Student: The target is a MarR family transcriptional regulator from Bifidobacterium. Its site combines a helix end and adjoining loop with strands and the loop between them.

Target sequence: MNVTDARASKVMESKIDGGSDDDARVHENTTLGNWKTRIVDGRRCVKVMAKRLRSFELTVDDWLILDAIAKHGGITMSRIAEETVLPAATLSRLVDRLTDEALVYRKANPFDRRQIQVYVSQRGMHLLEKVADDLEGE

Starting nanobody: QVQLVESGGGLVQAGGSLRLSCAASGSSFRILYMGWYRQAPGKQRDFLAVINLGGSANYADSVKGRFTISRDNAKNTAYLQMNSLKVEDTAVYYCAAIFNDESDEQYWGQGTQVTVSS

Backbone model:
């Protein structure tokens, strides 16, 4: 960290002095503005994706789960939670529903039988391929 | 029809290195797992290493730290990098794969001989 950061000192001095309005806003705009832009862009992406996924009867979370599993070929619930950033209870409910719809299935890892993994079924893979074709198409 | 073809075997001095390759063909299903086994004469086929589609690998204790499995999904090929080879590593090395066809069936290659001399 070489922001001249640094250090740290800058937050404290800004508080103490009340900060120069221009300096504080410029610093805030370059740092906080970047975070705000990322968050808003993410929300826009979710809205666009949700509209495209509606014809496939998938939510964005459903698609994120299916895509995460498909990339690994078989993966634990904890790894799915990590990759999708979904709360564990939400993920469990969604994977149960995807299982009921025959899009995923659970099976012991054939190379570590204590570990249960989730896999995408042939039906789930076909659905993912249709989604990918639609997203790449005109 | 599924085919797994191993290559890269041969004769190597103890302490040396070898890299095995296994190319898979003949299926439209994705390959969930690719793995390596070995069999010395008169012994059972031993598990060595496996790698899933996403690159996560598991190893038998006997080869941890000396062998590294990897895969190239675009080529449907797995590799086994074998370092610090010992005479005890002499065996026929087999590639195996499990496809995303919702079965537990493992497909096997024909094997490649590895001989480690002292």
């Amino acid at each position: 960290m070489n922001v001249t950061d640094a250090r740290a000192s800058k937050v404290m001095e800004s508080k103490i002095d009340g900060g120069s309005d221009d300096d504080a806003r410029v610093h805030e705009n370059t740092t906080l503005g970047n975070w705000k832009t990322r968050i808003v862009d993410g929300r826009r992406c979710v809205k666009v994706m949700a509209k495209r996924l509606r014809s496939f009867e998938l939510t964005v979370d459903d698609w994120l789960i299916l895509d995460a599993i498909a990339k690994h070929g078989g993966i634990t619930m904890s790894r799915i939670a990590e990759e999708t950033v979904l709360p564990a209870a939400t993920l469990s409910r969604l994977v149960d529903r995807l299982t009921d719809e025959a899009l995923v299935y659970r099976k012991a890892n054939p190379f570590d039988r204590r570990q249960i993994q989730v896999y995408v079924s042939q039906r789930g893979m076909h659905l993912l391929e249709k989604v990918a074709d639609d997203l790449e198409g005109e | 029809q599924v085919q797994l073809v191993e290559s890269g075997g041969g004769l190597v001095q103890a302490g040396g290195s070898l890299r095995l390759s296994c190319a898979a063909s003949g299926s439209s299903f994705r390959i969930l797992y690719m793995g390596w086994y070995r069999q010395a004469p008169g012994k059972q086929r031993d598990f060595l290493a496996v790698i899933n589609l996403g690159g996560s690998a598991n190893y038998a204790d006997s080869v941890k730290g000396r062998f590294t499995i990897s895969r190239d999904n675009a080529k449907n090929t797995a590799y086994l990098q074998m370092n610090s080879l010992k005479v005890e590593d002499t065996a026929v090395y087999y590639c195996a794969a499990i496809f995303n066809d919702e079965s537990d069936e493992q497909y096997w290659g024909q094997g490649t001989q590895v001989t480690v001399s002292s």

Tutor: Numbering is sequential along each chain, rather than by an antibody scheme. All structures and binding changes here are computed, not measured.

Student: The first design puts glutamine in place of the nanobody's Tyr33, aspartate for Asn52, alanine for Gly54 and leucine for Gln106. On the target, Tyr33 contacts Pro110, Phe111, Gln117 and Tyr119; Asn52 and Gly54 hydrogen-bond to the Gly74 and His72 backbones respectively; Gln106 grazes Phe111.

Tutor: Predicted affinity increases, making this the running best. Gln33 hydrogen-bonds to target Gly73 and Gln117, Asp52 to His72, and Ala54 to the Lys71 backbone. Leu106 lies against target Pro110 and Phe111, plausibly burying nonpolar surface, though no mutation can be credited alone.

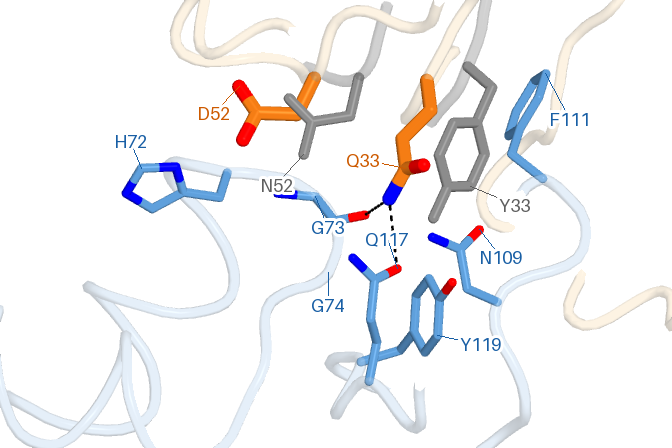
Glutamine replacing Tyr33 and aspartate replacing Asn52 near target His72, Gly73 and Gln117, with old side chains gray, new ones orange and target residues blue. Dashes in these pictures mark polar contacts in a single prediction; some don't hold up in repeat predictions, and the text doesn't count them.

Student: What about alanine in place of Leu32, which rests against target Gly73 and Tyr119?

Tutor: It is predicted to bind worse. Ala32 keeps only the Gly73 contact, probably being too short to cover the tyrosine ring.

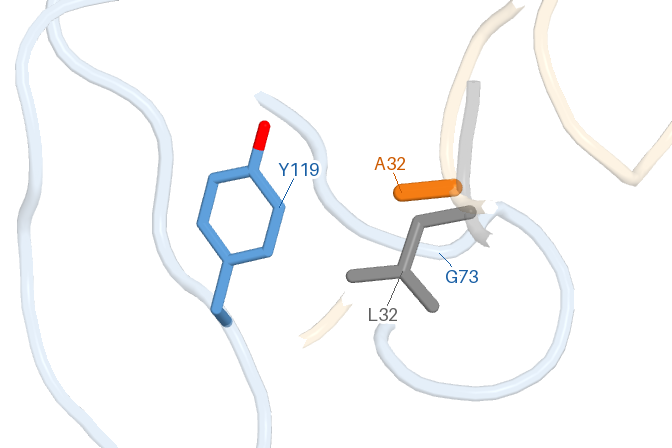
Alanine replacing Leu32, with target Gly73 and Tyr119.

Student: And aspartate in place of Gly35, which just brushes target Phe111?

Tutor: That is predicted to be strongly deleterious, and no reliable binding pose emerges. There may be little room for a charged side chain beside that ring.

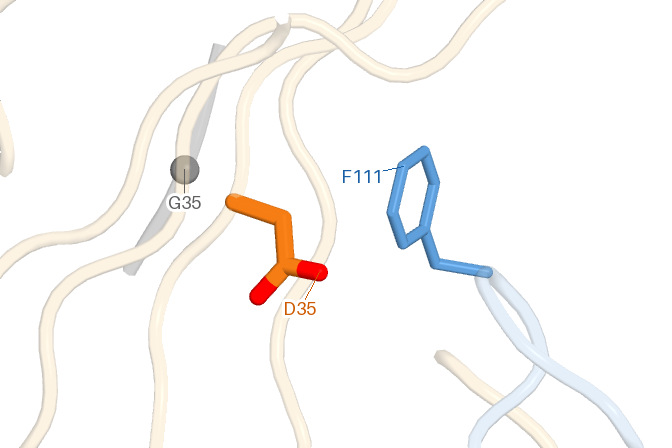
Aspartate replacing Gly35, with target Phe111.

Student: Next come valine in place of Met34, which grazes target Phe111, and glycine for Asp104, which forms a salt bridge with target Lys107.

Tutor: The modelled interface improves, and both are carried forward. Val34 remains marginal, Gly104 hardly reaches the lysine, and Gln33 gains a hydrogen bond to the target's Gly74 backbone. The salt bridge seems dispensable, perhaps because exposed charges already interact well with water.

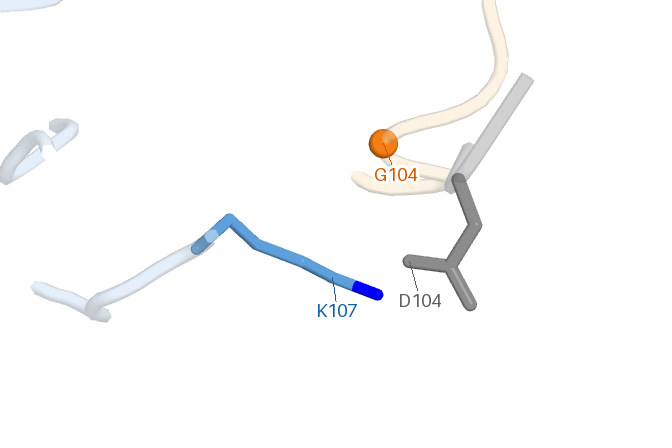
Glycine replacing Asp104, with target Lys107.

Student: What of tryptophan in place of Ala97, another residue at the edge of target Phe111?

Tutor: It is predicted to be neutral, so the running best stands. Trp97 makes no lasting target contact and may point away.

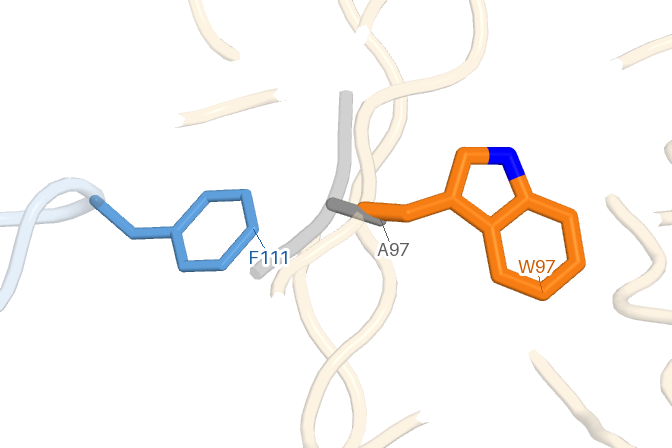
Tryptophan replacing Ala97, with target Phe111.

Student: Suppose serine takes the place of Gln33, and histidine that of Asp52. Gln33 hydrogen-bonds to target Gly74 and Gln117, and Asp52 to His72.

Tutor: Predicted affinity decreases sharply, with no dependable pose. Serine may be too short to bridge those partners, or histidine too bulky; their effects cannot be separated.

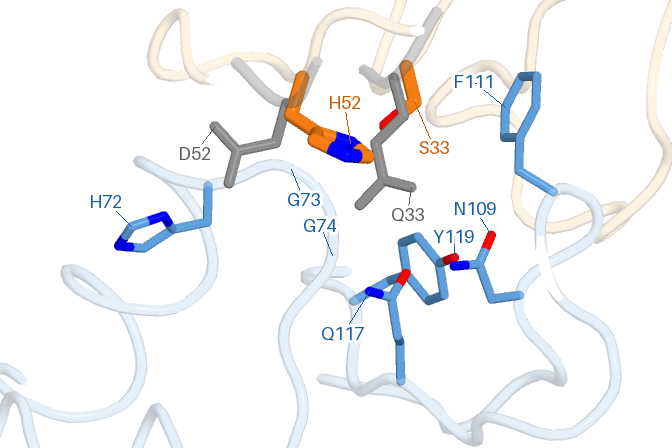
Serine replacing Gln33 and histidine replacing Asp52, with target His72, Gly74 and Gln117.

Student: How about glutamate in place of Leu32, still against target Gly73 and Tyr119, and proline for Asp101, which skims target Gln122?

Tutor: Predicted binding is greatly reduced. Pro101 reaches target Tyr119, but Glu32 loses it, and Gln33 loses its bond to target Gln117. Charge may suit this patch poorly, or proline may distort CDR3.

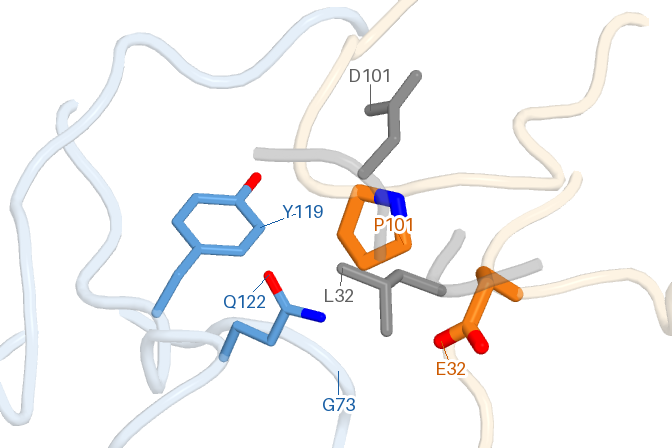
Glutamate replacing Leu32 and proline replacing Asp101, with target Gly73, Tyr119 and Gln122.

Student: And tyrosine in place of Leu106, which contacts target Pro110 and Phe111?

Tutor: The modelled interface deteriorates markedly. Tyr106 retains the proline contact but loses the phenylalanine, suggesting that its rigid ring fits less well than leucine's branched tip.

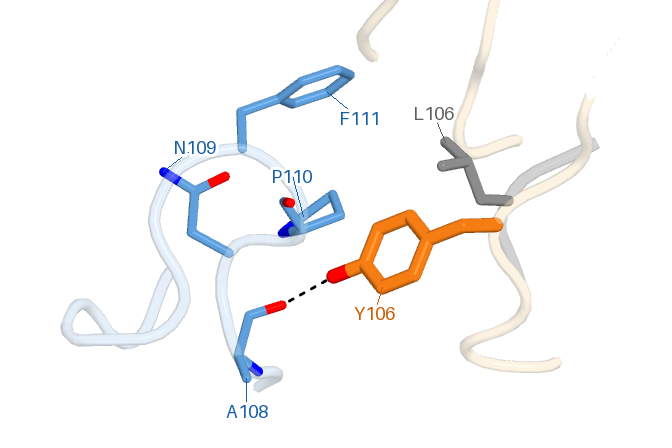
Tyrosine replacing Leu106, with target Pro110 and Phe111.

Student: Now take arginine in place of Gly35, glycine for Ser56, asparagine for Asp101 and tyrosine for Gly104. The old residues only graze target Phe111, His72, Gln122 and Lys107, respectively.

Tutor: This design is predicted to bind far worse and has no trustworthy pose. Crowding at binder position 35 would fit the aspartate result, but any of these mutations could contribute.

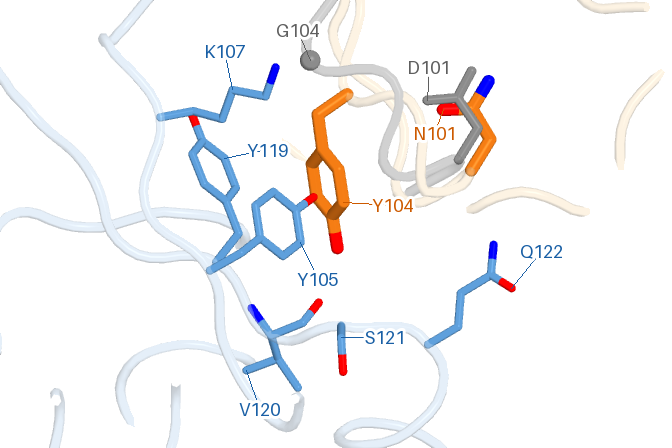
Tyrosine replacing Gly104 and asparagine replacing Asp101, overlaid on the earlier design's pose, with target Lys107, Tyr119 and Gln122.

Student: What about isoleucine alone in place of Gly104, with its faint contact to target Lys107?

Tutor: It is predicted to be beneficial and joins the running best. Ile104 nestles against target Tyr105, Lys107, Pro110 and Tyr119, although Leu32 loses Tyr119. The rings and lysine's hydrocarbon stem probably offer a nonpolar surface that glycine leaves uncovered.

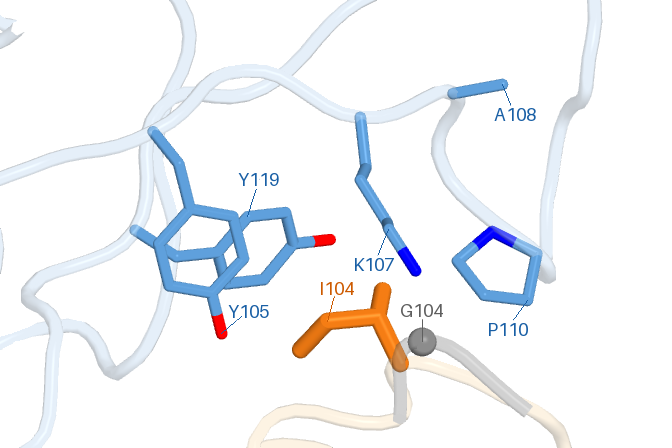
Isoleucine replacing Gly104, with target Tyr105, Lys107, Pro110 and Tyr119.

Student: Suppose methionine returns in place of Val34, at the fringe of target Phe111, and asparagine in place of Asp52, which hydrogen-bonds to target His72.

Tutor: Predicted binding is essentially unchanged, so Val34 and Asp52 stay. Met34 is equally peripheral and Asn52 keeps the hydrogen bond, suggesting that the charge is unnecessary.

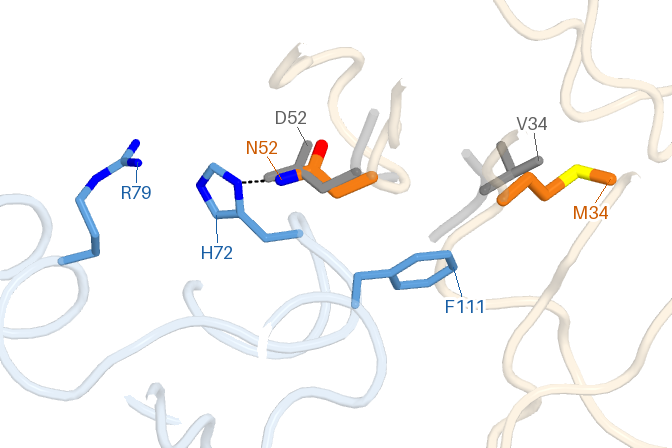
Asparagine replacing Asp52 and methionine replacing Val34, with target His72 and Phe111.

Student: Then arginine in place of Ser56 and proline for Ala96? The old residues lightly touch target Arg79 and Phe111, respectively.

Tutor: The pair is predicted to be neutral and is not kept. Pro96 remains marginal, while Arg56 lies against target Arg79, where added contact may offset repulsion between like charges.

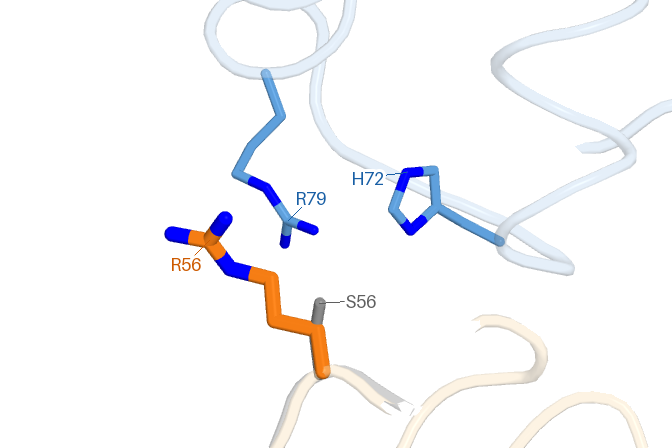
Arginine replacing Ser56, with target His72 and Arg79.

Student: Consider threonine in place of Ser28, asparagine for Asp52, valine for Ile98 and leucine for Ile104. Ser28 has no steady partner. On the target, Asp52 bonds to His72, Ile98 contacts Pro110, Phe111 and Tyr119, and Ile104 contacts Tyr105, Lys107, Pro110 and Tyr119.

Tutor: Predicted affinity decreases. Thr28 stays unengaged and Asn52 keeps its bond, but Val98 retains only target Pro110, which Leu104 loses. Thinner nonpolar coverage is a plausible cause, though Gln33 also loses its bonds to the target backbone.

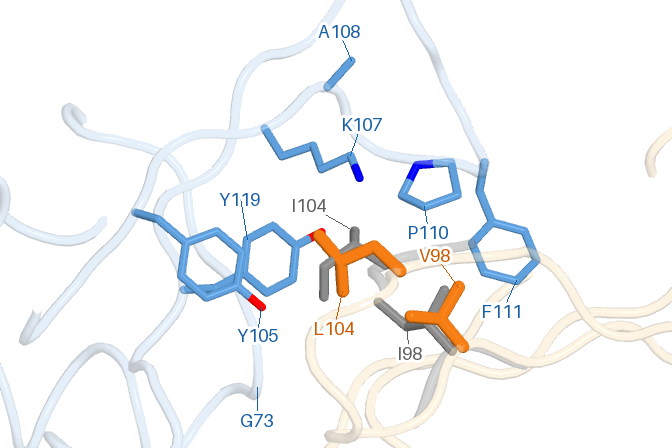
Leucine replacing Ile104 and valine replacing Ile98, with target Pro110, Phe111 and Tyr119.

Student: What if leucine in place of Ile104 comes with valine for Leu106? Both old residues touch target Pro110, with Ile104 also on Tyr105, Lys107 and Tyr119, and Leu106 on Phe111.

Tutor: The modelled interface deteriorates substantially. Leu104 loses target Tyr105 and Pro110, and Val106 loses Phe111. Shape and reach seem to matter even among nonpolar residues.

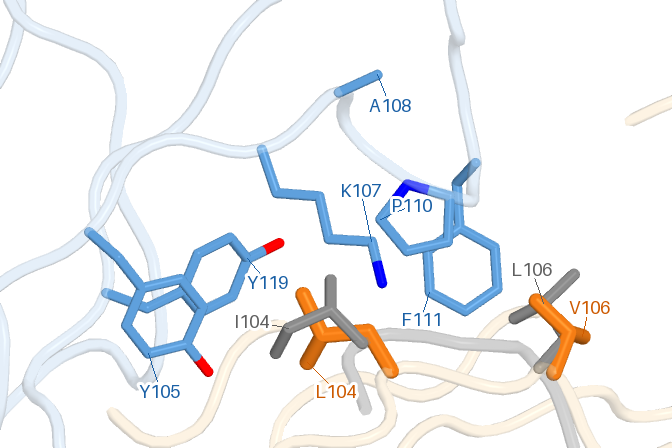
Leucine replacing Ile104 and valine replacing Leu106, with target Tyr105, Pro110 and Phe111.

Student: Another design has tyrosine in place of Gln33, alanine for Leu53, and glycine for both Ser56 and Ile104. On the target, Gln33 bonds to Gly73, Gly74 and Gln117, Leu53 lies along Lys71 to Gly73, Ser56 grazes Arg79, and Ile104 covers the patch around Tyr105.

Tutor: It is predicted to be highly deleterious, leaving no credible pose. Tyr33 and Gly104 each appear in earlier modelled complexes, so the cause may be trimming Leu53 or removing several supports together.

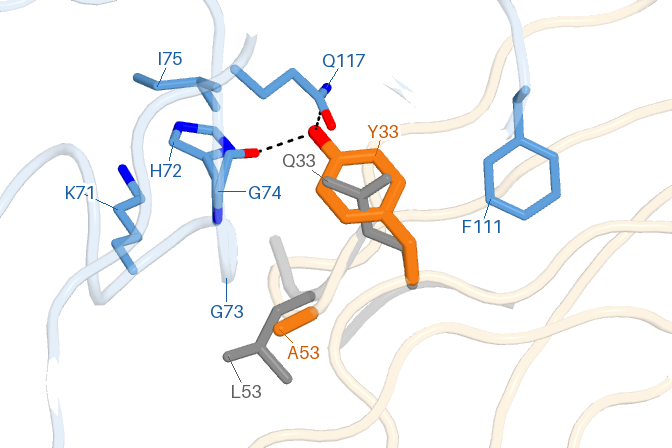
Tyrosine replacing Gln33 and alanine replacing Leu53, with target Lys71, His72, Gly73 and Gln117.

Student: And glutamate in place of Leu106, against target Pro110 and Phe111?

Tutor: Predicted binding is severely reduced. Like tyrosine and valine, Glu106 keeps the proline and loses the phenylalanine. A carboxylate is probably a poor partner for this nonpolar surface.

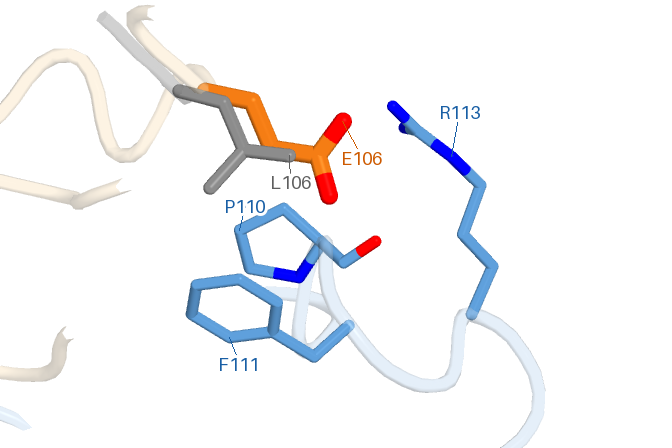
Glutamate replacing Leu106, with target Pro110 and Phe111.

Student: What about leucine in place of Asp52, asparagine for Leu53, isoleucine for Glu102 and proline for Ser103? Asp52 and Leu53 both bond to target His72. Glu102 touches target Tyr105 and Ser121 and bonds to Gln122, while Ser103's backbone bonds to target Lys107.

Tutor: This is predicted to bind much worse. Asn53 keeps its backbone bond and adds one to target Lys71, but Leu52 makes only glancing contacts, and Ile102 and Pro103 disengage. Lost hydrogen bonds in both binder loops may be responsible.

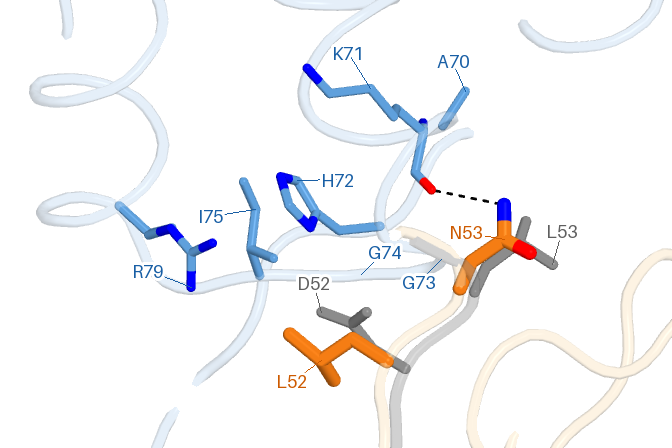
Asparagine replacing Leu53 and leucine replacing Asp52, with target Lys71, His72 and Gly74.

Student: Which design is best overall?

Tutor: The one carrying Gln33, Val34, Asp52, Ala54, Ile104 and Leu106. It is predicted to bind far better than the start, with a confidently modelled interface.

Final nanobody: QVQLVESGGGLVQAGGSLRLSCAASGSSFRILQVGWYRQAPGKQRDFLAVIDLAGSANYADSVKGRFTISRDNAKNTAYLQMNSLKVEDTAVYYCAAIFNDESIELYWGQGTQVTVSS

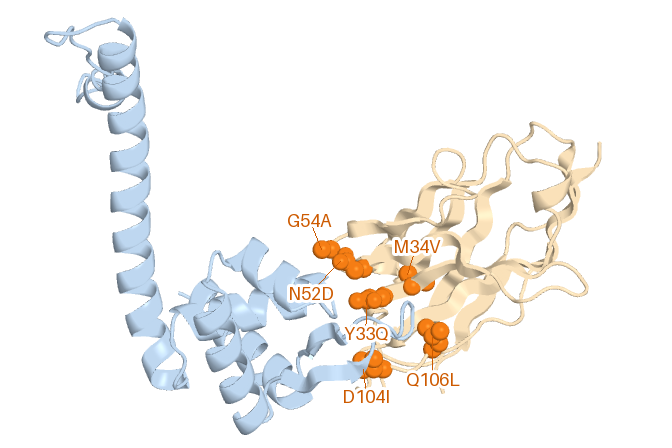
The final complex, with the target pale blue, the binder pale orange and side chains that differ from the start as orange spheres.

Student: So what does this target want from a binder?

Tutor: The predictions favor nonpolar side chains over the target's Tyr105, Pro110, Phe111 and Tyr119. The evidence is clearest for the binder's Ile104 and Leu106, with support from Ile98 and Leu32.

They also favor keeping the binder's hydrogen bonds, although these are never tested singly: Gln33 to target Gly73, Gly74 and Gln117; aspartate or asparagine at 52 to target His72; the Leu53 and Ala54 backbones to target His72 and Lys71; and Glu102 and Ser103 to target Gln122 and Lys107.

They argue against putting charge in place of the binder's Gly35, shortening Leu32, or exchanging Leu106 for an aromatic or acidic residue.